A glutamate near the end of a helix sits among aromatic and amide side chains at this site on a DUF357 domain-containing protein from the DPANN group. The binder is an antibody Fv, numbered sequentially along each chain. All structures are models, and every effect on binding is predicted from them, not measured.

Target sequence: MYSKNNTEIELESQTIKWLKKAKKKLEEHKNKKNQKKFIIKNADCYIKDTYYFLEQNDYIRGFESIIWAWALLEIGE

Starting design: VH: EVQLQQSGPELVKPGASVKMSCKASGYTFTYYSMHWVKQKPGQGLEWIGYIFAKNGETKYNEKFKGKATLTSDKSSSTAYMELSSLTSEDSAVYYCARGRTLEYWGQGTLVTVSA VL: DIVMTQSPATLSVTPGDRVSLSCRASQSVGFFTHWYRQKSHESPRLLIKYDSELDSGIPSRFSGSGSGSDFTLSINSVEPEDVGVYYCQNNYRRIPTFGSGTKLEIK

In silico complex, binder last:
């Protein structure tokens, strides 16, 4: 019913938007005095996965990965 | 280190075809798209198309459909571009560049079309 | 189809100056604008991706900003090695479109 391209464009855009936010938040976690190494390690892995899925034009899995990275960083606050 | 090594310069006659190569190293070839970009002397950059080696998917700038053909060989980690029916308007440097953000570039292949 | 318009066409500066290069898209494009520098007789090099993220190895004097249709590359203290042509690029809908370029020169 709706254009497939419009949904794909939004998924791509949101994946990149949240990728930028998550990377900044990860750097904030790294600069904390009592940094949580498990949070940093796992969030970084999800960020790397996001880059991989973007290159594959797999925006569903890209968005999923970056939302996990963000959620993990929010929990670790 | 990521490297893209392009084939050497070509001097060709109008109406002929030319096929150039871009050999990739330092990364998993099938993980990234390979893009091709044209730059005429003293001018800007013009995107031609990409090929995704994993599945052979291509996408072309409409201006270059029928002019450029993109292929790749996974076993040699090499991307190819063929330009057909050459005219003087095809005289340019042609670059290959990797990935959705064009983060690594080859050194360019100079094509000169001369009567 | 997106047209990327860069200004100024040529910018002549003194080392140490702060400079800004403008790139405008014909419609709103979000986060997909990237910046490249091409030195004389060299291939382009990625400087900034996704509007504001510095590529690995790029000096911190470079920064990017903008959103929607207006994007800026800034150099907070120009060095002689920064001479070259700067291109913006947008790959909205996986169709890369380059701007016309801004030539940066040293007086």
């Amino acid at each position: 019913m709706y254009s497939k391209n419009n949904t794909e464009i939004e998924l791509e855009s949101q994946t990149i938007k949240w990728l930028k936010k998550a990377k900044k938040k990860l750097e904030e976690h790294k600069n904390k005095k009592n940094q949580k190494k498990f949070i940093i390690k796992n969030a970084d892995c999800y960020i790397k996965d996001t880059y991989y899925f973007l290159e594959q034009n797999d925006y569903i899995r890209g968005f999923e990965s970056i939302i996990w990275a963000w959620a993990l960083l929010e929990i670790g606050e | 280190e990521v490297q893209l090594q392009q084939s050497g310069p070509e001097l060709v006659k109008p109406g002929a075809s030319v096929k150039m190569s871009c050999k990739a190293s330092g990364y998993t070839f099938t993980y990234y798209s390979m893009h091709w970009v044209k730059q005429k002397p003293g001018q800007g950059l013009e995107w031609i198309g990409y090929i995704f080696a994993k599945n052979g998917e291509t996408k072309y700038n409409e201006k270059f459909k029928g002019k450029a053909t993109l292929t790749s060989d996974k076993s040699s980690s090499t991307a190819y571009m063929e330009l057909s029916s050459l005219t003087s308007e095809d005289s340019a440097v042609y670059y290959c560049a990797r990935g959705r953000t064009l983060e690594y570039w080859g050194q360019g292949t100079l094509v000169t079309v001369s009567a | 189809d997106i047209v990327m318009t860069q200004s100024p066409a040529t910018l002549s500066v003194t080392p140490g100056d702060r400079v800004s290069l403008s790139c405008r898209a014909s419609q709103s494009v979000g986060f997909f604008t990237h910046w490249y520098r091409q030195k004389s007789h060299e291939s382009p090099r990625l400087l900034i991706k996704y509007d504001s993220e510095l590529d690995s190895g790029i000096p911190s004097r470079f920064s990017g900003s903008g959103s929607g249709s207006d994007f800026t590359l800034s150099i907070n203290s120009v060095e002689p090695e920064d001479v070259g042509v700067y291109y913006c690029q947008n790959n909205y809908r996986r169709i890369p479109t380059f701007g016309s370029g801004t030539k940066l020169e040293i007086k």

At the outset, the heavy chain meets that glutamate, target E55, and its neighbours Y52, L54 and Q56. The light chain lies along the target helix bearing I9, I16, K20 and K23. Each variant is made from, and compared with, the best design so far, called the parent sequence.

## Heavy R100V/light T33L

The prediction flags heavy R100V/light T33L as probably far looser than the parent sequence. Heavy R100, in CDR-H3, forms a salt bridge with target E12, packs against L54 and E55, and hydrogen-bonds to both. Light T33 has no steady contact. Valine lacks arginine's reach and charge, but the variant yields no reliable pose, and either mutation could be responsible.

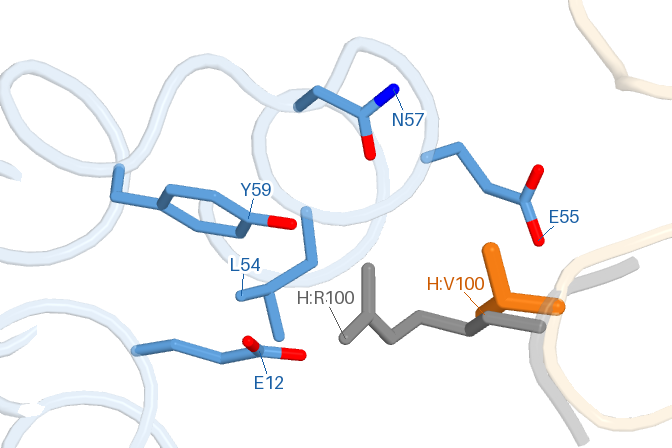
Heavy R100V near target E12, L54 and E55, with the old side chain gray, the new one orange and target residues blue. Only one of the repeated predictions is pictured each time, with dashes for its possible hydrogen bonds; the text goes by what most predictions agree on, which may be fewer bonds.

## Heavy G99K/light R94A

Taken as a pair, heavy G99K/light R94A is predicted to bind much less tightly than the parent sequence. Heavy G99 in CDR-H3 only grazes target E55, while light R94 in CDR-L3 rests against target N57. One mutation adds bulk and the other removes it, and with no dependable model their effects cannot be separated.

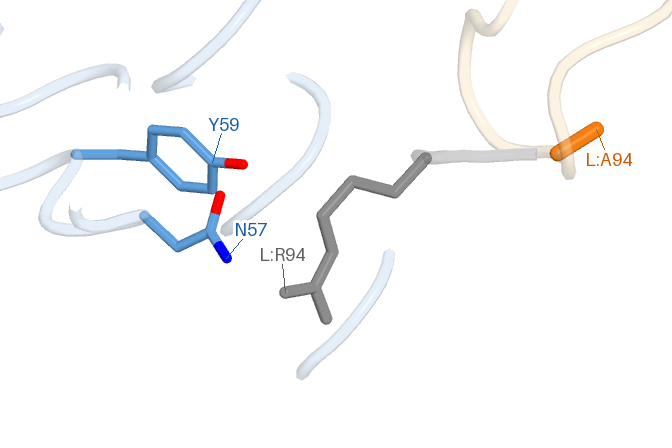
Light R94A, laid onto the parent pose, near target N57 and Y59.

## Heavy G99R

The heavy G99R variant is predicted to be much the weaker binder. A positive charge beside target E55 looks attractive, yet no convincing complex emerges. The loop may need glycine's small size or backbone freedom, which could also account for the G99K result.

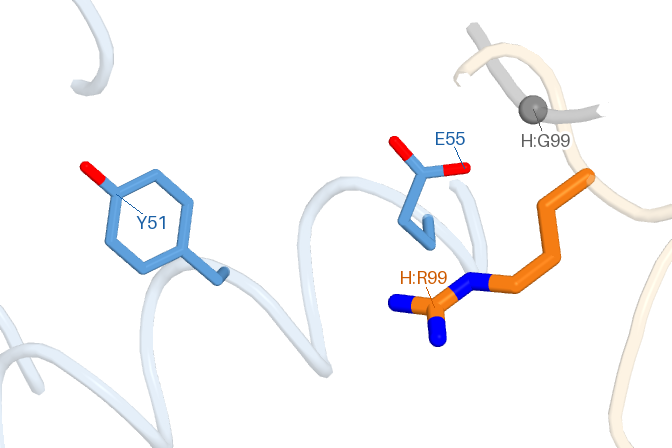
Heavy G99R near target Y51 and E55.

## Heavy Y32R/light F31Q

Computationally, heavy Y32R/light F31Q binds unfavorably compared with the parent sequence. Both original rings are in CDR1 loops: heavy Y32 lies against target E55, and light F31 against target K17. Flexible polar side chains replace them, and the pose becomes uncertain, so neither loss can be singled out.

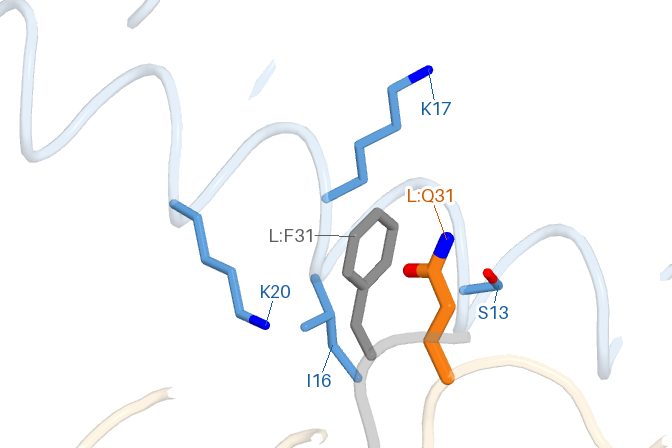
Light F31Q near target S13, I16, K17 and K20.

## Heavy R100Y

Bearing heavy R100Y, the binder is expected to bind far less strongly. Tyrosine cannot keep the salt bridge to target E12, and its rigid ring may fit poorly beside L54 and E55. Without a trustworthy pose, these remain inferences.

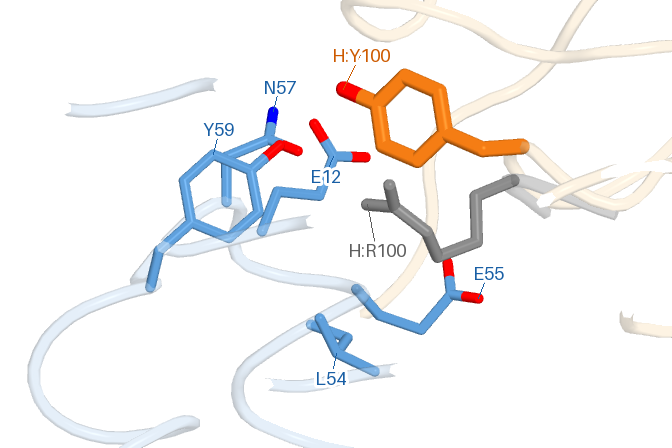
Heavy R100Y, laid onto the parent pose, near target E12, L54 and E55.

## Heavy Y31R

The prediction flags heavy Y31R as probably much looser than the parent sequence. Heavy Y31, in CDR-H1, packs against target Y52 and hydrogen-bonds through its backbone to Q56. The variant has no well-defined placement, perhaps because a long, charged side chain is hard to accommodate here.

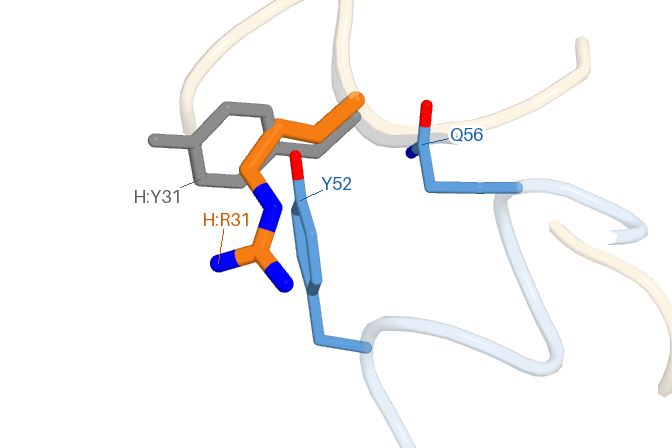
Heavy Y31R, laid onto the parent pose, near target Y52 and Q56.

## Light F31E/R93N

Taken together, light F31E/R93N is predicted to bind more tightly, and it becomes the parent sequence. Light F31 gives up its packing on target K17, and the glutamate finds no steady partner. In CDR-L3, light N93 only brushes target I9, where arginine packs. Light S52 also loses its hydrogen bond to target K20.

These losses do not explain the gain. A more negative light chain may suit this lysine-rich helix, but neither mutation is tested alone.

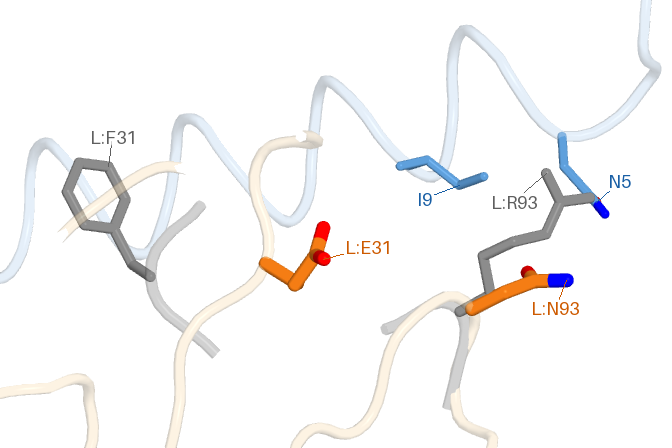
Light F31E/R93N, with the old binder laid onto the new pose, near target N5 and I9.

## Heavy Y31G/Y50E

The heavy Y31G/Y50E variant is modelled as neither appreciably stronger nor weaker, so the parent sequence stays. Glycine loses the packing on target Y52 but keeps the backbone hydrogen bond to Q56. In CDR-H2, heavy E50 gives up tyrosine's faint contact with target N57. The ring at heavy 31 seems dispensable, suggesting that Y31R suffers from what arginine adds.

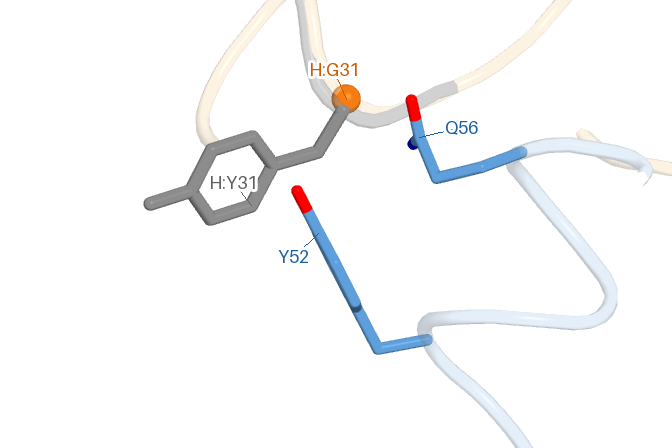
Heavy Y31G near target Y52 and Q56.

## Heavy S33K/F52I

Computationally, heavy S33K/F52I binds favorably compared with the parent sequence, and both mutations are carried forward. In CDR-H1, serine scarcely reaches target E55. Lysine packs against it, forms a backbone hydrogen bond with it, and hydrogen-bonds to target N57. In CDR-H2, isoleucine keeps phenylalanine's packing on target Q56 and extends it to N57.

Nearby, heavy T30 gains a backbone hydrogen bond to target Q56, and heavy Y50 a hydrogen bond to N57. Heavy K54 trades its hydrogen bond to Q56 for packing, and light E53 loses its bond to target Y51. Fuller engagement of this helix end plausibly explains the gain, which belongs to the pair.

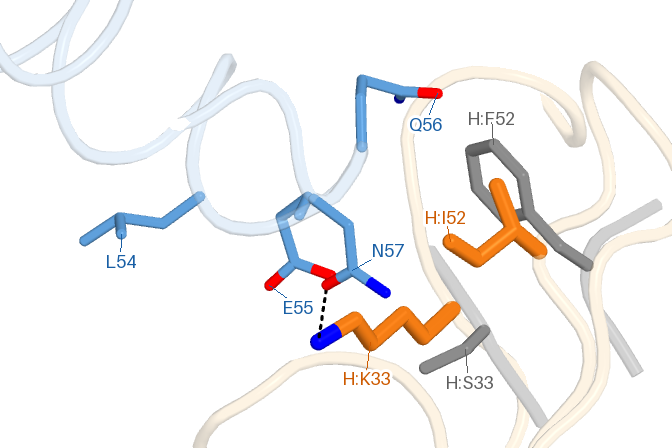
Heavy S33K/F52I near target L54, E55, Q56 and N57.

## Heavy Y31T/light F32W

Bearing heavy Y31T/light F32W, the binder has essentially unchanged predicted strength, and neither mutation is kept. Threonine preserves both the packing on target Y52 and the backbone bond to Q56. In CDR-L1, light F32 by now covers target I16, L19, K20 and K23, whereas tryptophan covers I16, K17 and K20. Either ring can lie on isoleucine and the aliphatic stems of lysines.

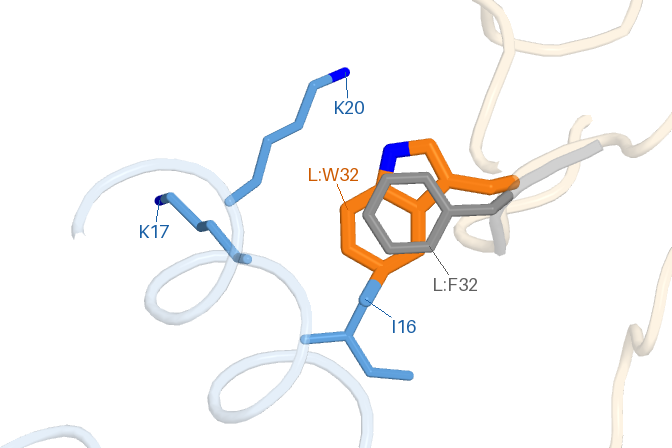
Light F32W, with the old binder laid onto the new pose, near target I16, K17 and K20.

## Heavy Y50F/G99L

The prediction flags heavy Y50F/G99L as probably far looser than the parent sequence. Without its hydroxyl, heavy 50 loses the hydrogen bond to target N57. Leucine, like glycine, merely grazes target E55, but neighbouring heavy R100 loses its backbone bond to that residue. Heavy E103 is no longer close to the like charge of E55, evidently without compensating. Distortion of CDR-H3 would fit the other heavy 99 variants, though the missing hydroxyl may contribute.

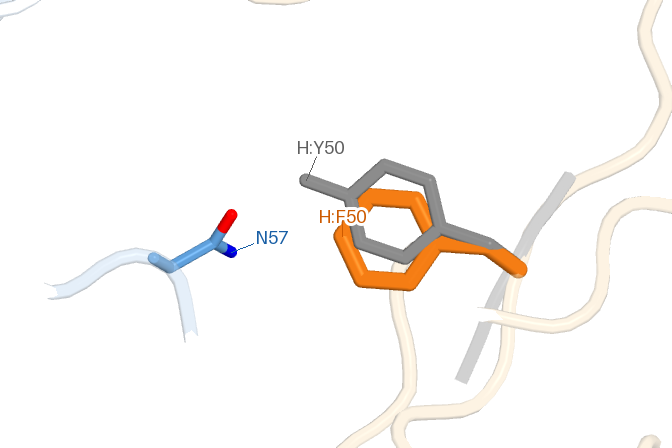
Heavy Y50F near target N57.

## Heavy Y32N

Taken alone, heavy Y32N is expected to bind far less tightly than the parent sequence. Asparagine hardly reaches target E55, and the pose shifts. Heavy K33 loses its packing and backbone bond to E55, and heavy Y31 leaves target Y52, while light R94 gains packing on target I9. The tyrosine appears to brace CDR-H1 against the target, consistent with the Y32R-containing variant.

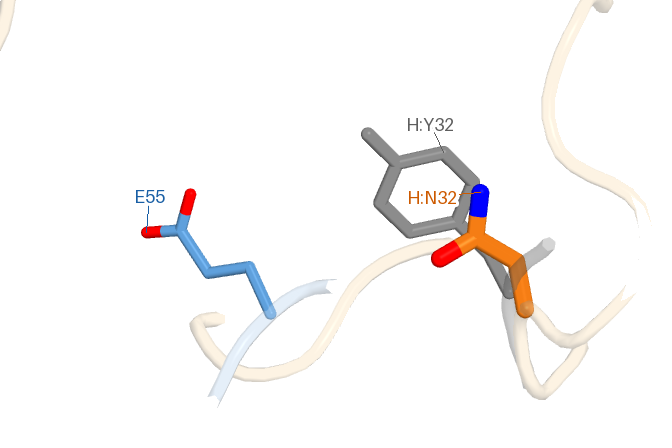
Heavy Y32N, with the old binder laid onto the new pose, near target E55.

## Heavy R100I

The heavy R100I variant is computed to be about as strong as the parent sequence and is not adopted. Isoleucine loses the salt bridge to target E12 and the packing on L54, but packs against E55 and retains the backbone bond to it. The salt bridge therefore seems optional here. R100Y and the R100V pair come from an earlier parent, so their poorer predictions may reflect that background as well as side-chain shape.

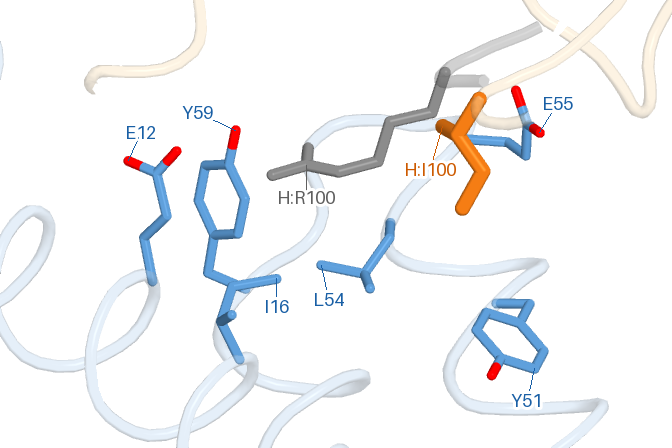
Heavy R100I near target E12, L54 and E55.

## Heavy T30W

Computationally, heavy T30W binds comparably to the parent sequence, which is retained. This CDR-H1 position hydrogen-bonds to target Q56 through its backbone both before and after, and the large indole adds no contact.

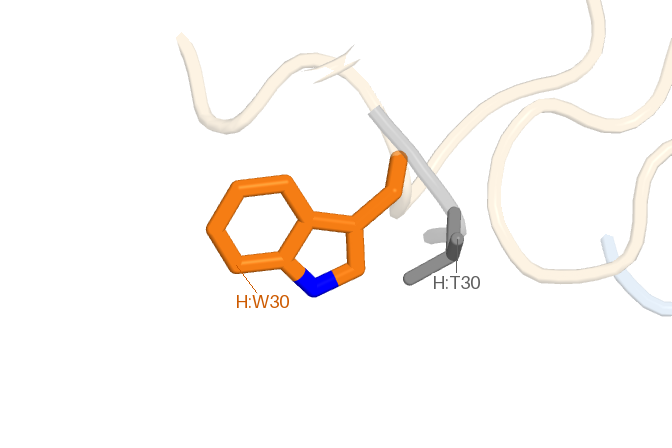
Heavy T30W, with no target residue close enough to be drawn.

## Heavy K54N/light R94Y

Bearing heavy K54N/light R94Y, the binder shows little change in predicted strength, and the pair is set aside. In CDR-H2, asparagine replaces packing on target Q56 with a hydrogen bond, while heavy E57 loses its bond to target N57. Light R94, here salt-bridged to target E8 and E12, gives way to a tyrosine that packs on K4 and E8 and hydrogen-bonds to E8. The exchanges may roughly cancel.

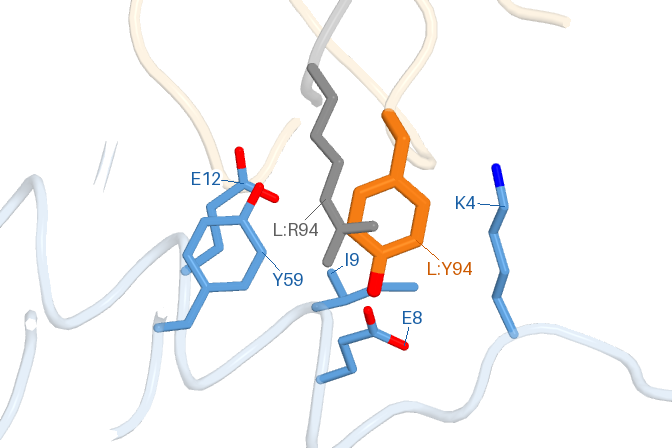
Light R94Y near target K4, E8, I9 and E12.

## Light Y92A

The prediction flags light Y92A as probably tighter, and this variant becomes the parent sequence. Neither tyrosine nor alanine at this CDR-L3 position contacts the target steadily in this background. Nearby light R94 gives up its packing and salt bridge with target E8 and settles against I9. Removing the ring may let the loop sit more comfortably, though the contacts alone do not establish why.

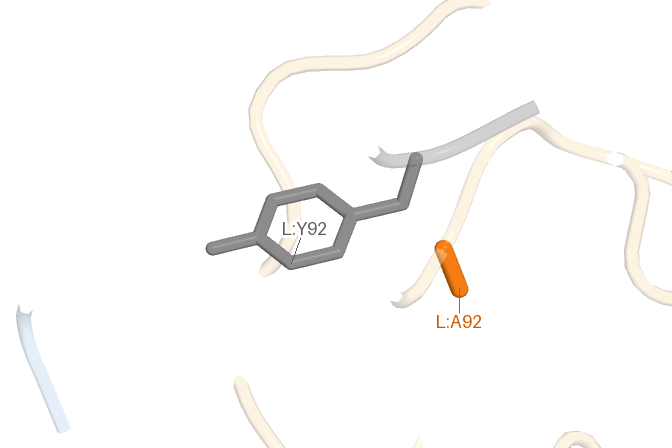
Light Y92A, with no target residue close enough to be drawn.

## Light G30N/R94Y

As a pair, light G30N/R94Y is predicted to bind less tightly than the parent sequence. In CDR-L1, glycine's faint contacts with target I16 and K20 give way to an equally faint one with S13. Light Y94 loses arginine's packing on target I9 and only skims E8. Since R94Y appears in an earlier neutral pair, G30N is a suspect, but the parent differs too.

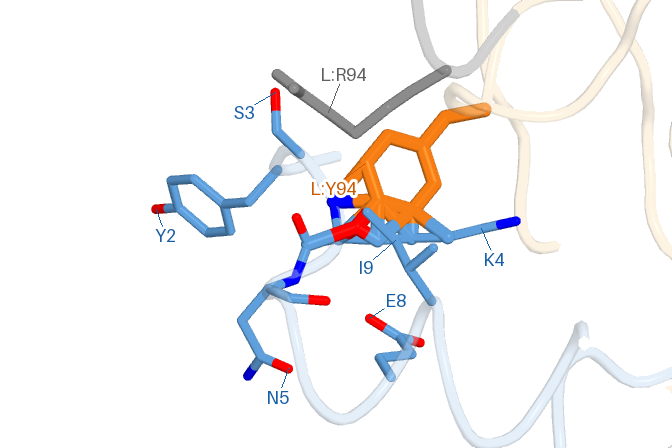
Light R94Y, with the old binder laid onto the new pose, near target N5, E8 and I9.

## Light R94S

The light R94S variant is predicted to be neither stronger nor weaker, and it is not kept. Serine exchanges packing on target I9 for a hydrogen bond to E12. Light G30 gains a backbone bond to target K20 and light E31 packs on I16, while heavy K33 loses its bond to the backbone of target L54. Contacts are redistributed with no evident net benefit.

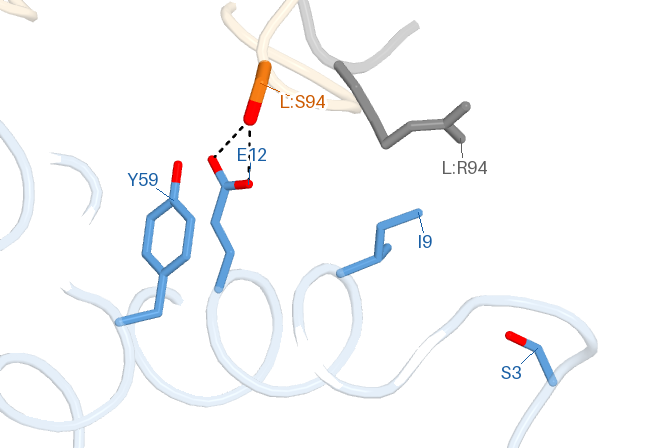
Light R94S near target I9 and E12.

## What the predictions favor

The best design carries heavy S33K/F52I and light F31E/Y92A/R93N. It is predicted to bind far better than the starting design, with a confidently modelled interface.

Final design: VH: EVQLQQSGPELVKPGASVKMSCKASGYTFTYYKMHWVKQKPGQGLEWIGYIIAKNGETKYNEKFKGKATLTSDKSSSTAYMELSSLTSEDSAVYYCARGRTLEYWGQGTLVTVSA VL: DIVMTQSPATLSVTPGDRVSLSCRASQSVGEFTHWYRQKSHESPRLLIKYDSELDSGIPSRFSGSGSGSDFTLSINSVEPEDVGVYYCQNNANRIPTFGSGTKLEIK

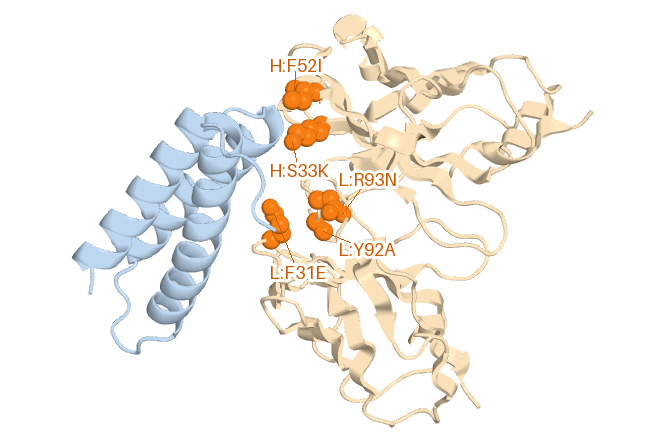
The final complex, with the target pale blue, the binder pale orange and side chains that differ from the start as orange spheres.

The predictions favor close engagement of target L54 through N57. That means an aromatic at heavy 32 against E55, glycine at heavy 99, and the pairing of a long hydrogen-bond donor at heavy 33 with a branched hydrophobe at heavy 52. Heavy Y50 offers its hydroxyl to target N57. Heavy 30 and 31 hold target Q56 through their backbones and allow some side-chain variety. At heavy 100, arginine and isoleucine both preserve the backbone bond to target E55.

On the other helix, the models favor an aromatic at light 32 over target I16 and K20, with acidic light D51 and E53 pairing with target K20 and K23, although those acids are never varied. Alanine is preferred to tyrosine at light 92, and light 94 tolerates serine as well as arginine.

The predictions argue against bulk at heavy 99, loss of the ring at heavy 32, arginine at heavy 31 and tyrosine at heavy 100. An opposite charge near target E55 is not enough by itself: the side chain also has to fit its loop.